Client: The target is UPF0102 protein A2918_03765, from Candidatus Yanofskybacteria.

Target sequence: MKNHNYIDFGSFAEGLAEEFLKKRGYKILGRNYRKPWGEVDIIAEKEGIIIFVEVKASDSPAPKGFEPEKRVNDNKIKRIKRAAQTYIQQNNLDNRSWQIDIIAIELNKDRGVAKITHFKNVGV

Starting minibinder sequence: MTKLEQMAAARDAFRRLLEAGGFKPVENAEAAKERPGVESVEEQRPNEEMSPEDRRAALIFRAFVMANQ

This is the structural model for those sequences.
Amino acid sequence: MKNHNYIDFGSFAEGLAEEFLKKRGYKILGRNYRKPWGEVDIIAEKEGIIIFVEVKASDSPAPKGFEPEKRVNDNKIKRIKRAAQTYIQQNNLDNRSWQIDIIAIELNKDRGVAKITHFKNVGV
Amino acid sequence: MTKLEQMAAARDAFRRLLEAGGFKPVENAEAAKERPGVESVEEQRPNEEMSPEDRRAALIFRAFVMANQ
């Protein structure tokens, strides 16, 4: 199938999340960290803590009761943890605190605006 | 082709909006705080509340979001 005009909202949302994190004083250490056993969208650092970030995108107003943090299921959290542990080991960061965050980006196509929700330290 | 360039422009506009204070805490932040782990909830400010320069960034971002699926 030819795909000449496809917009990957996941990739776009990851870029927005990166800009949001930078504005909040996070240092971006890496993006799209992938291993066969897990992956992380964004790796960042702030105040000595390594932050492994999952980005969730919604391309319409979310229904009432929509909770993006609950849509990151246990298997996804486990995969992020595996990738995080690999990153920590490979970069000799074993003595650093770290956590997993979710950044949910809701893009309202009717109004052309964004809403950003930051969930800190999920999966604990 | 131009979709990638449009995406880059929209991301840059978003960055400019963030720098200009183009996002504000959600008015019902107390209800959002009832959800575990929420650090912040922010939504884009109305264009009418921004300077003319900042409105251009908002219009670029809006145009991309509304035009693309």

Consultant: All structures and binding effects discussed here are predicted by computation, not measured in a laboratory.

Client: What does R45->E do in a binder loop?

Consultant: Predicted affinity increases, and this variant becomes the running best. R45 has no stable partner on the target, whereas E45 forms a salt bridge with target R111. Replacing a positive charge with a negative one near that arginine probably explains the gain. Binder E39 also picks up a salt bridge with target R24.

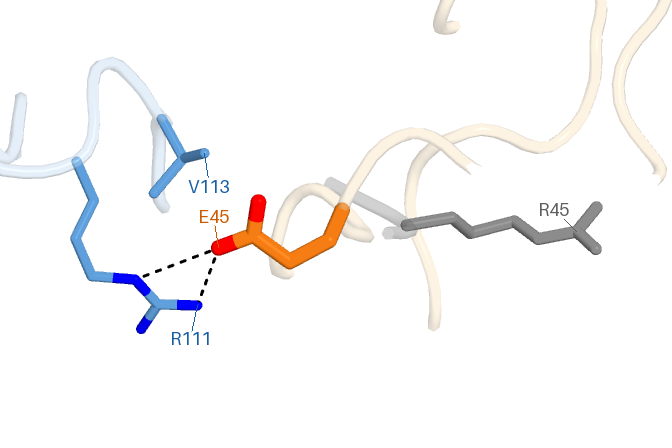
R45->E near target R111 and V113, with the old side chain in gray, the new one in orange and target residues in blue. In every panel, a dashed line is a polar contact in that particular model; the text follows the consensus of the predictions, so the two can differ.

Client: With E45 kept, what about L18->E in the binder's first helix?

Consultant: Predicted affinity falls. L18 rests against target E19, F20 and K23. Glutamate keeps only K23 of these and adds a salt bridge with target R24, while binder F23 and V41 lose their packing against target I116. A charge seems poorly suited to this partly nonpolar site, even with a partner.

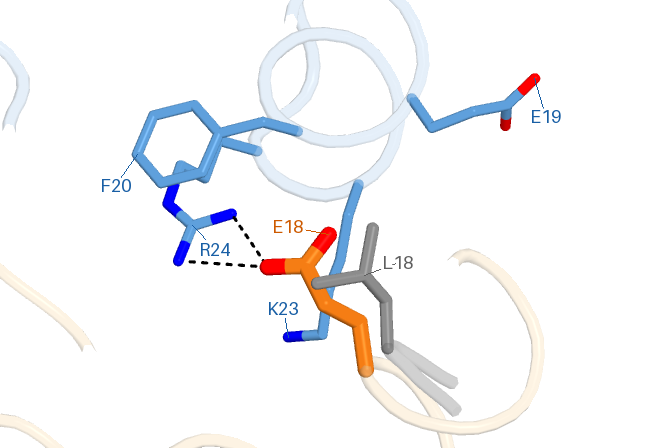
L18->E beside target E19, F20, K23 and R24.

Client: And E19->D, at the next binder position?

Consultant: Predicted affinity is essentially unchanged, so the edit is not kept. The glutamate only grazes target K23, and aspartate forms a salt bridge with it. Competition from water may leave such a pair worth little.

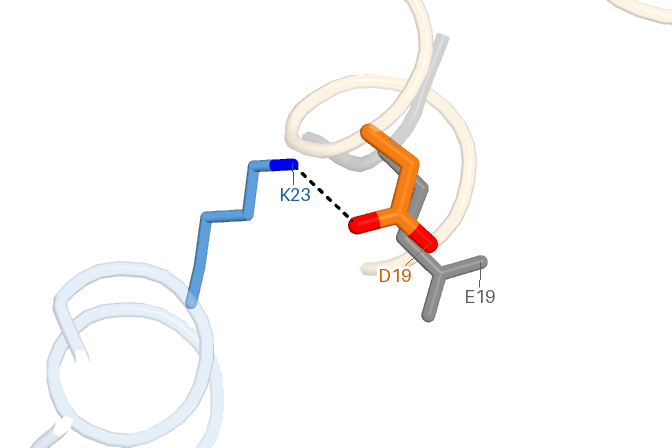
Binder E19->D next to target K23.

Client: How does V41->R fare in the binder's second strand?

Consultant: It is strongly disfavored by the calculation. V41 shares a backbone hydrogen bond with target I116 and packs against it. The arginine variant has no reliably predicted binding arrangement, so its contacts are unknown. A long, charged side chain plausibly fits badly where the strands pair.

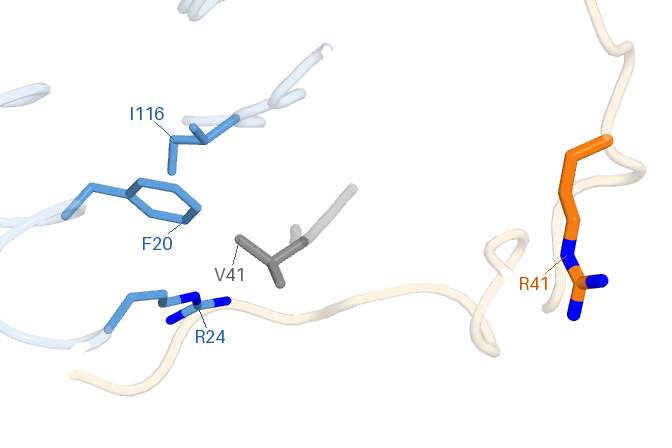
V41->R overlaid on the running best's pose, with target F20, R24 and I116.

Client: What happens with L18->Q in the binder's first helix?

Consultant: It roughly ties with the running best in silico, and leucine stays. Glutamine keeps the packing against target K23 and hydrogen bonds to target R24 and the backbone of target E19. Like glutamate, it gives up target F20, which suggests that glutamate's penalty comes more from its charge than from that lost contact.

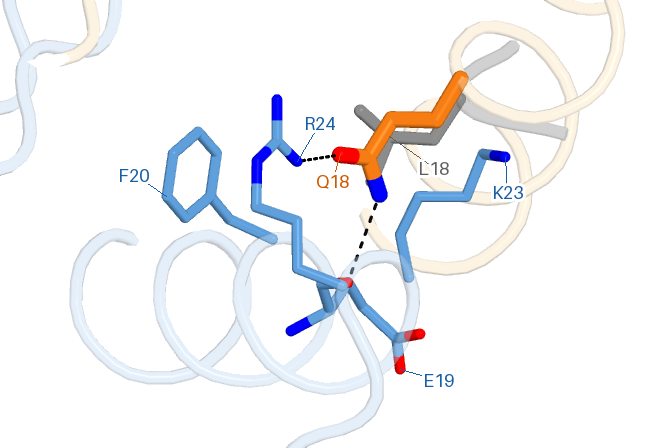
L18->Q among target E19, F20, K23 and R24.

Client: What about G37->D, in the loop before the binder's second strand?

Consultant: The calculation shows no clear preference, so glycine remains. G37 lightly brushes target H118 and K120. Aspartate packs against K120 and shares a backbone hydrogen bond with it, so there appears to be room for a side chain, though no benefit from this one.

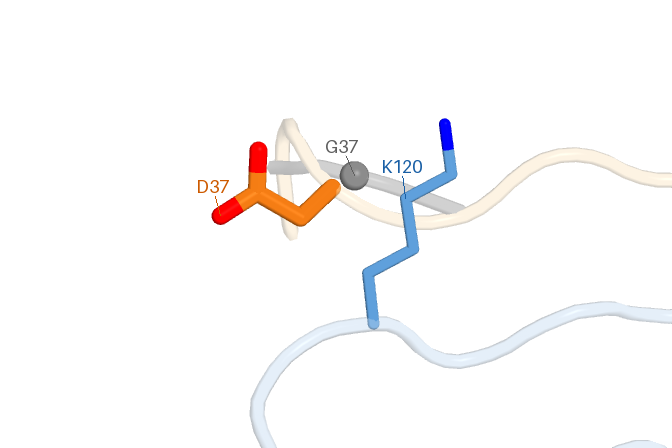
G37->D alongside target K120.

Client: And F61->Y in the binder's third helix?

Consultant: Predicted affinity falls sharply. F61 lies against target F12, L16 and A114, and tyrosine loses L16. Binder L18 also loses target F20, and binder V65 loses target G112. The added hydroxyl is probably hard to accommodate in this nonpolar patch and disturbs the surrounding fit.

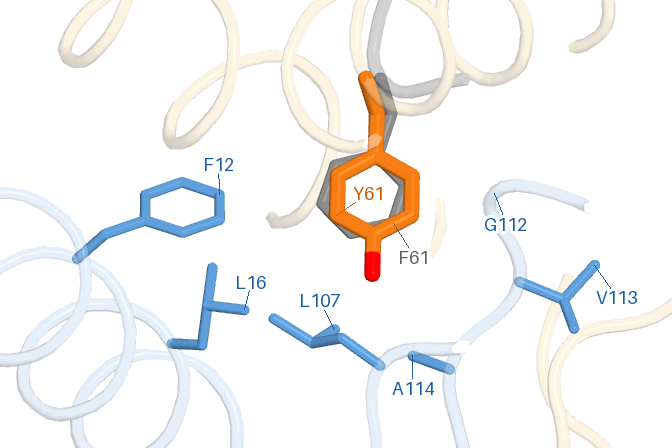
F61->Y with target F12, L16, L107, G112, V113 and A114.

Client: What does M7->D do in the binder's first helix?

Consultant: It is computed to be highly unfavorable. Methionine packs against target F12, while the short, charged aspartate only skims target I7. New contacts from binder K3 to target Y6 and binder N68 to target I7 do not compensate. Losing nonpolar cover on F12 is the likely cost.

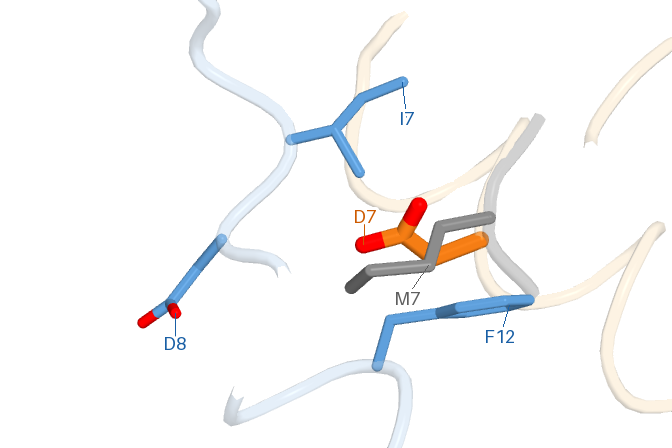
M7->D near target I7, D8 and F12.

Client: And K3->L, near the start of that helix?

Consultant: Predicted affinity holds about level, and the edit is set aside. Lysine touches target N5 and I7, and leucine keeps only I7. Neither the charge nor the N5 contact seems to matter much.

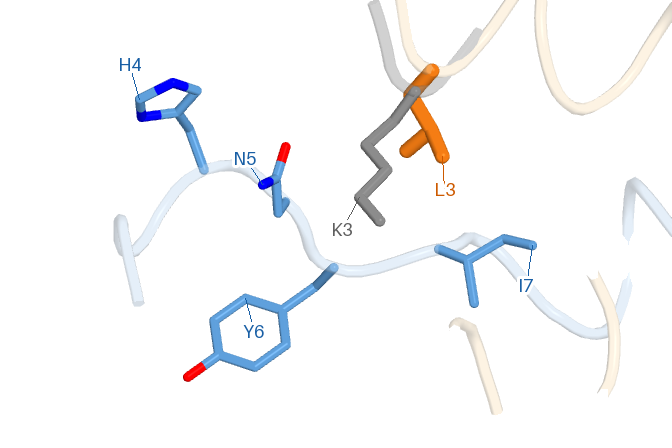
K3->L beside target H4, N5, Y6 and I7.

Client: How does F64->W fare in the binder's third helix?

Consultant: This variant underperforms in silico. Phenylalanine contacts both target I7 and F12, but tryptophan retains only F12, although binder K3 gains a hydrogen bond to target N5. The larger ring may be unable to sit against both nonpolar partners.

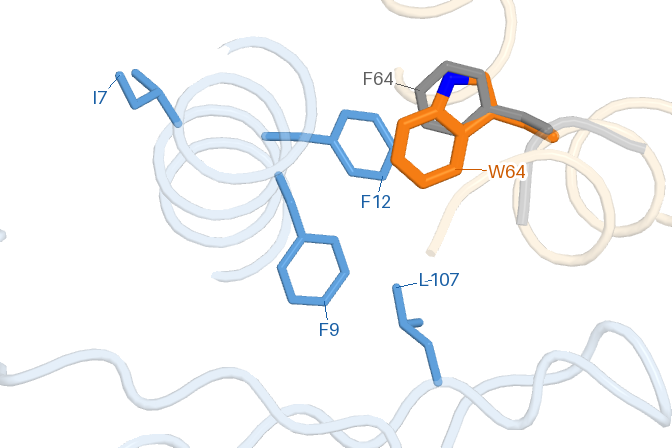
F64->W with target I7, F9, F12 and L107.

Client: What about F14->Q in the binder's first helix?

Consultant: Predicted affinity decreases greatly. F14 reaches target L16, E19 and I116. Glutamine keeps only L16 of these and meets target F12 through packing and a hydrogen bond to its backbone. Neighboring contacts shift too, with binder M7 losing target F12. A polar amide apparently cannot replace the ring's broad hydrophobic surface.

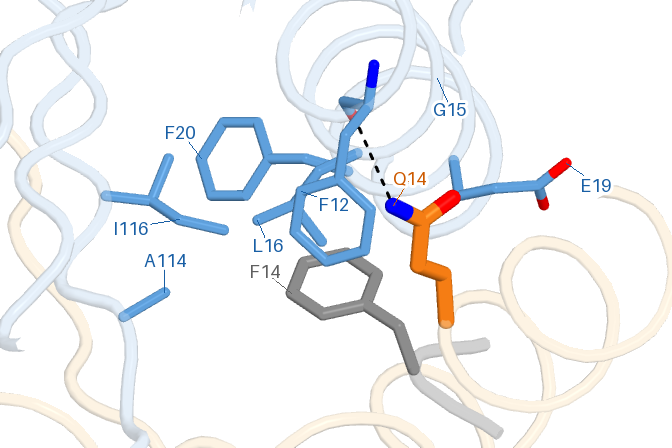
F14->Q among target F12, G15, L16, E19, F20, A114 and I116.

Client: And E19->P in the same binder helix?

Consultant: The calculation disfavors it. Proline packs against target K23, which glutamate hardly reaches, and some packing is gained elsewhere. These contacts do not explain the result; proline may instead strain the helix.

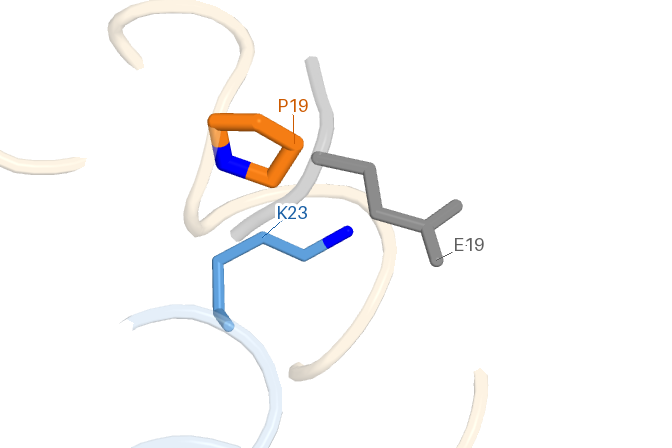
Binder E19->P next to target K23.

Client: What does S40->V do in the binder's second strand?

Consultant: Predicted affinity rises, and V40 joins E45 in the running best. Serine hydrogen bonds to target T117, while valine packs against both target K115 and T117. The wider contact may help, as may valine's general preference for strands.

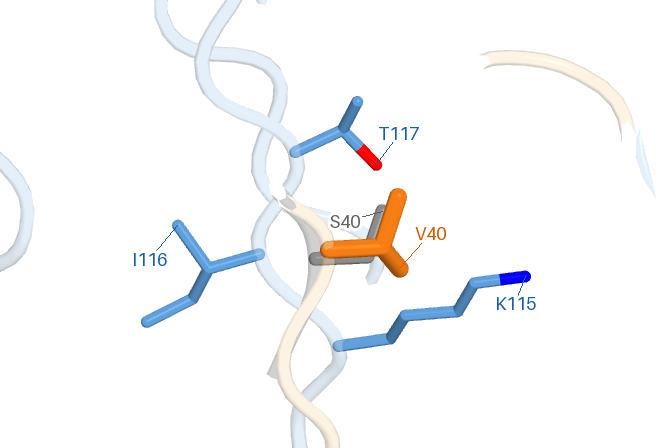
S40->V alongside target K115, I116 and T117.

Client: On that background, what about R35->P in the loop before the strand?

Consultant: It is computed to be unfavorable. Binder R35 hydrogen bonds to the backbone of target K120 and N121. Proline cannot donate such bonds and makes no lasting target contact, so the loop probably loses an anchor.

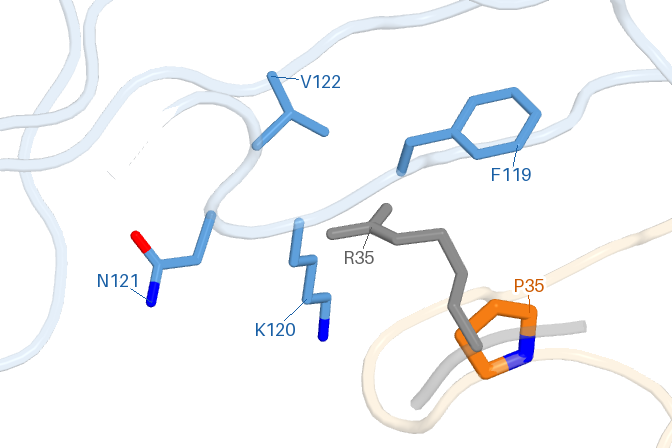
R35->P near target F119, K120, N121 and V122.

Client: What happens with F61->M in the binder's third helix?

Consultant: Predicted affinity decreases. Methionine loses the ring's contacts with target F12, L16 and A114 and only brushes target G112, though binder R62 gains a hydrogen bond to the backbone of target R111. Given the tyrosine result, this site seems to need both phenylalanine's shape and its nonpolar character.

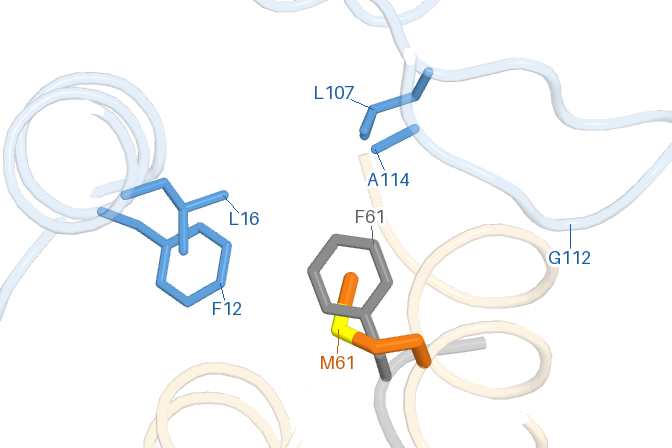
F61->M among target F12, L16, L107, G112 and A114.

Client: And E39->D in the binder's second strand?

Consultant: The computed effect is about neutral, so glutamate stays. Both acids form a salt bridge with target R24 and a backbone hydrogen bond with target H118. Aspartate adds a bridge to target K120 without an evident payoff.

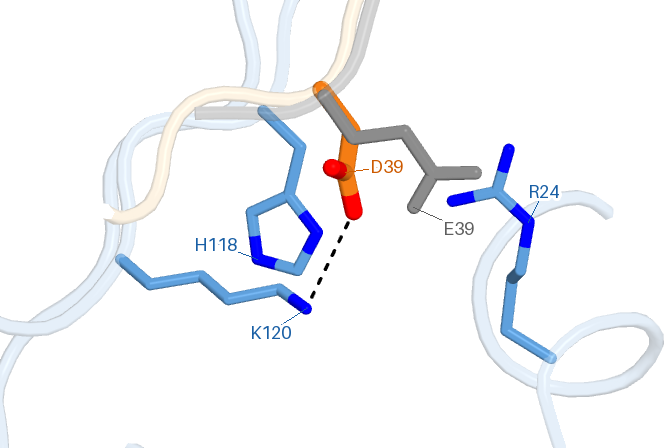
E39->D with target R24, H118 and K120.

Client: How does E43->M fare, farther along that strand?

Consultant: It outperforms the running best in silico and is carried forward. Both residues pack against target V113 and pair backbones with target A114. Methionine trades glutamate's additional hydrogen bond to the A114 backbone for packing against that residue. Binder E42, E45 and F61 gain packing with target K115, R111 and L107, respectively, while binder F23 loses A114. A hydrophobic side chain likely suits V113 and A114 better than an acid.

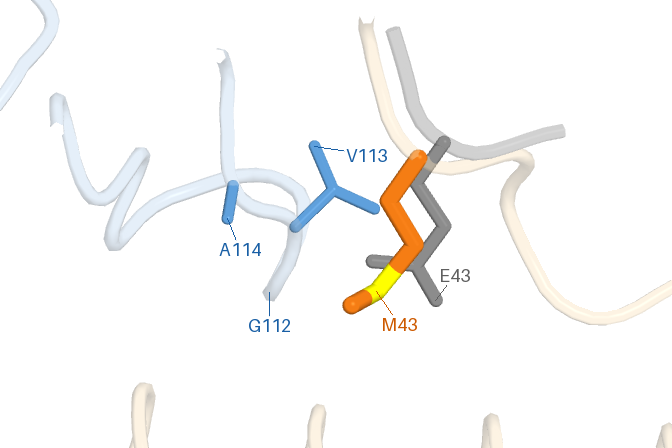
E43->M near target G112, V113 and A114.

Client: What about V41->I in the same strand?

Consultant: Predicted affinity barely moves, and valine is retained. Isoleucine preserves the packing and backbone hydrogen bond with target I116 and also reaches target F20. Together with the arginine variant, this suggests that a branched, nonpolar side chain suits the position.

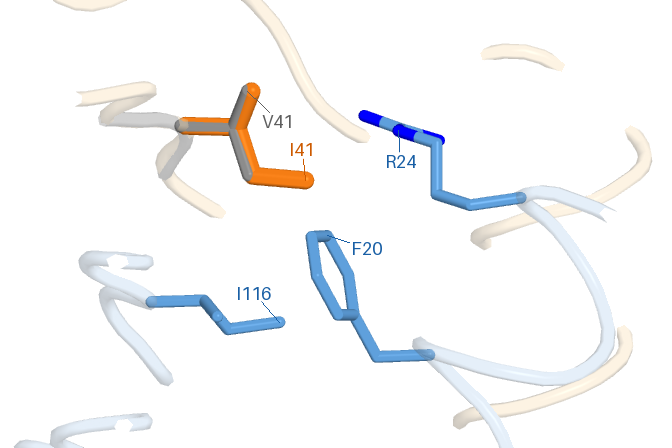
V41->I beside target F20, R24 and I116.

Client: Which design comes out best overall?

Consultant: It is R45->E + S40->V + E43->M, with predicted affinity far above that of the start and a confidently modelled interface.

Final sequence: MTKLEQMAAARDAFRRLLEAGGFKPVENAEAAKERPGVEVVEMQEPNEEMSPEDRRAALIFRAFVMANQ

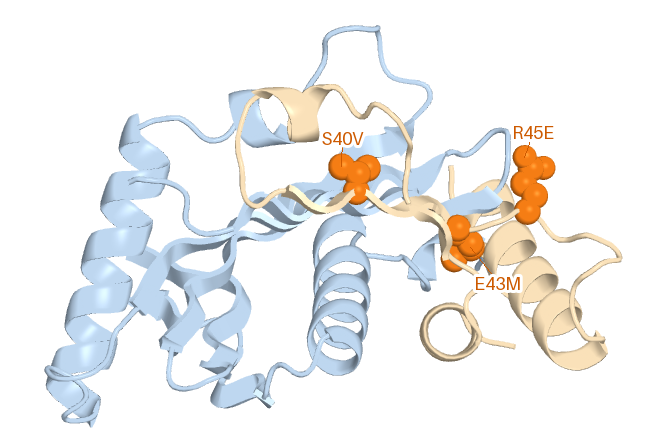
The whole final complex, with the target in pale blue, the binder in pale orange and the changed side chains as orange spheres.

Client: What does this target want from a binder?

Consultant: The predictions favor hydrophobic cover over target I7, F12, L16, A114 and I116, supplied by binder M7, F14, F61 and F64. They also favor a strand paired with the backbone of target A114, I116 and H118, carrying nonpolar side chains at binder positions 40, 41 and 43. Around that core, acids at binder 39 and 45 meet target R24 and R111, and binder R35 holds the target backbone. The calculations argue against aspartate at binder 7, glutamine at 14, glutamate at 18, arginine at 41, proline at 19 or 35, tyrosine or methionine at 61, and tryptophan at 64.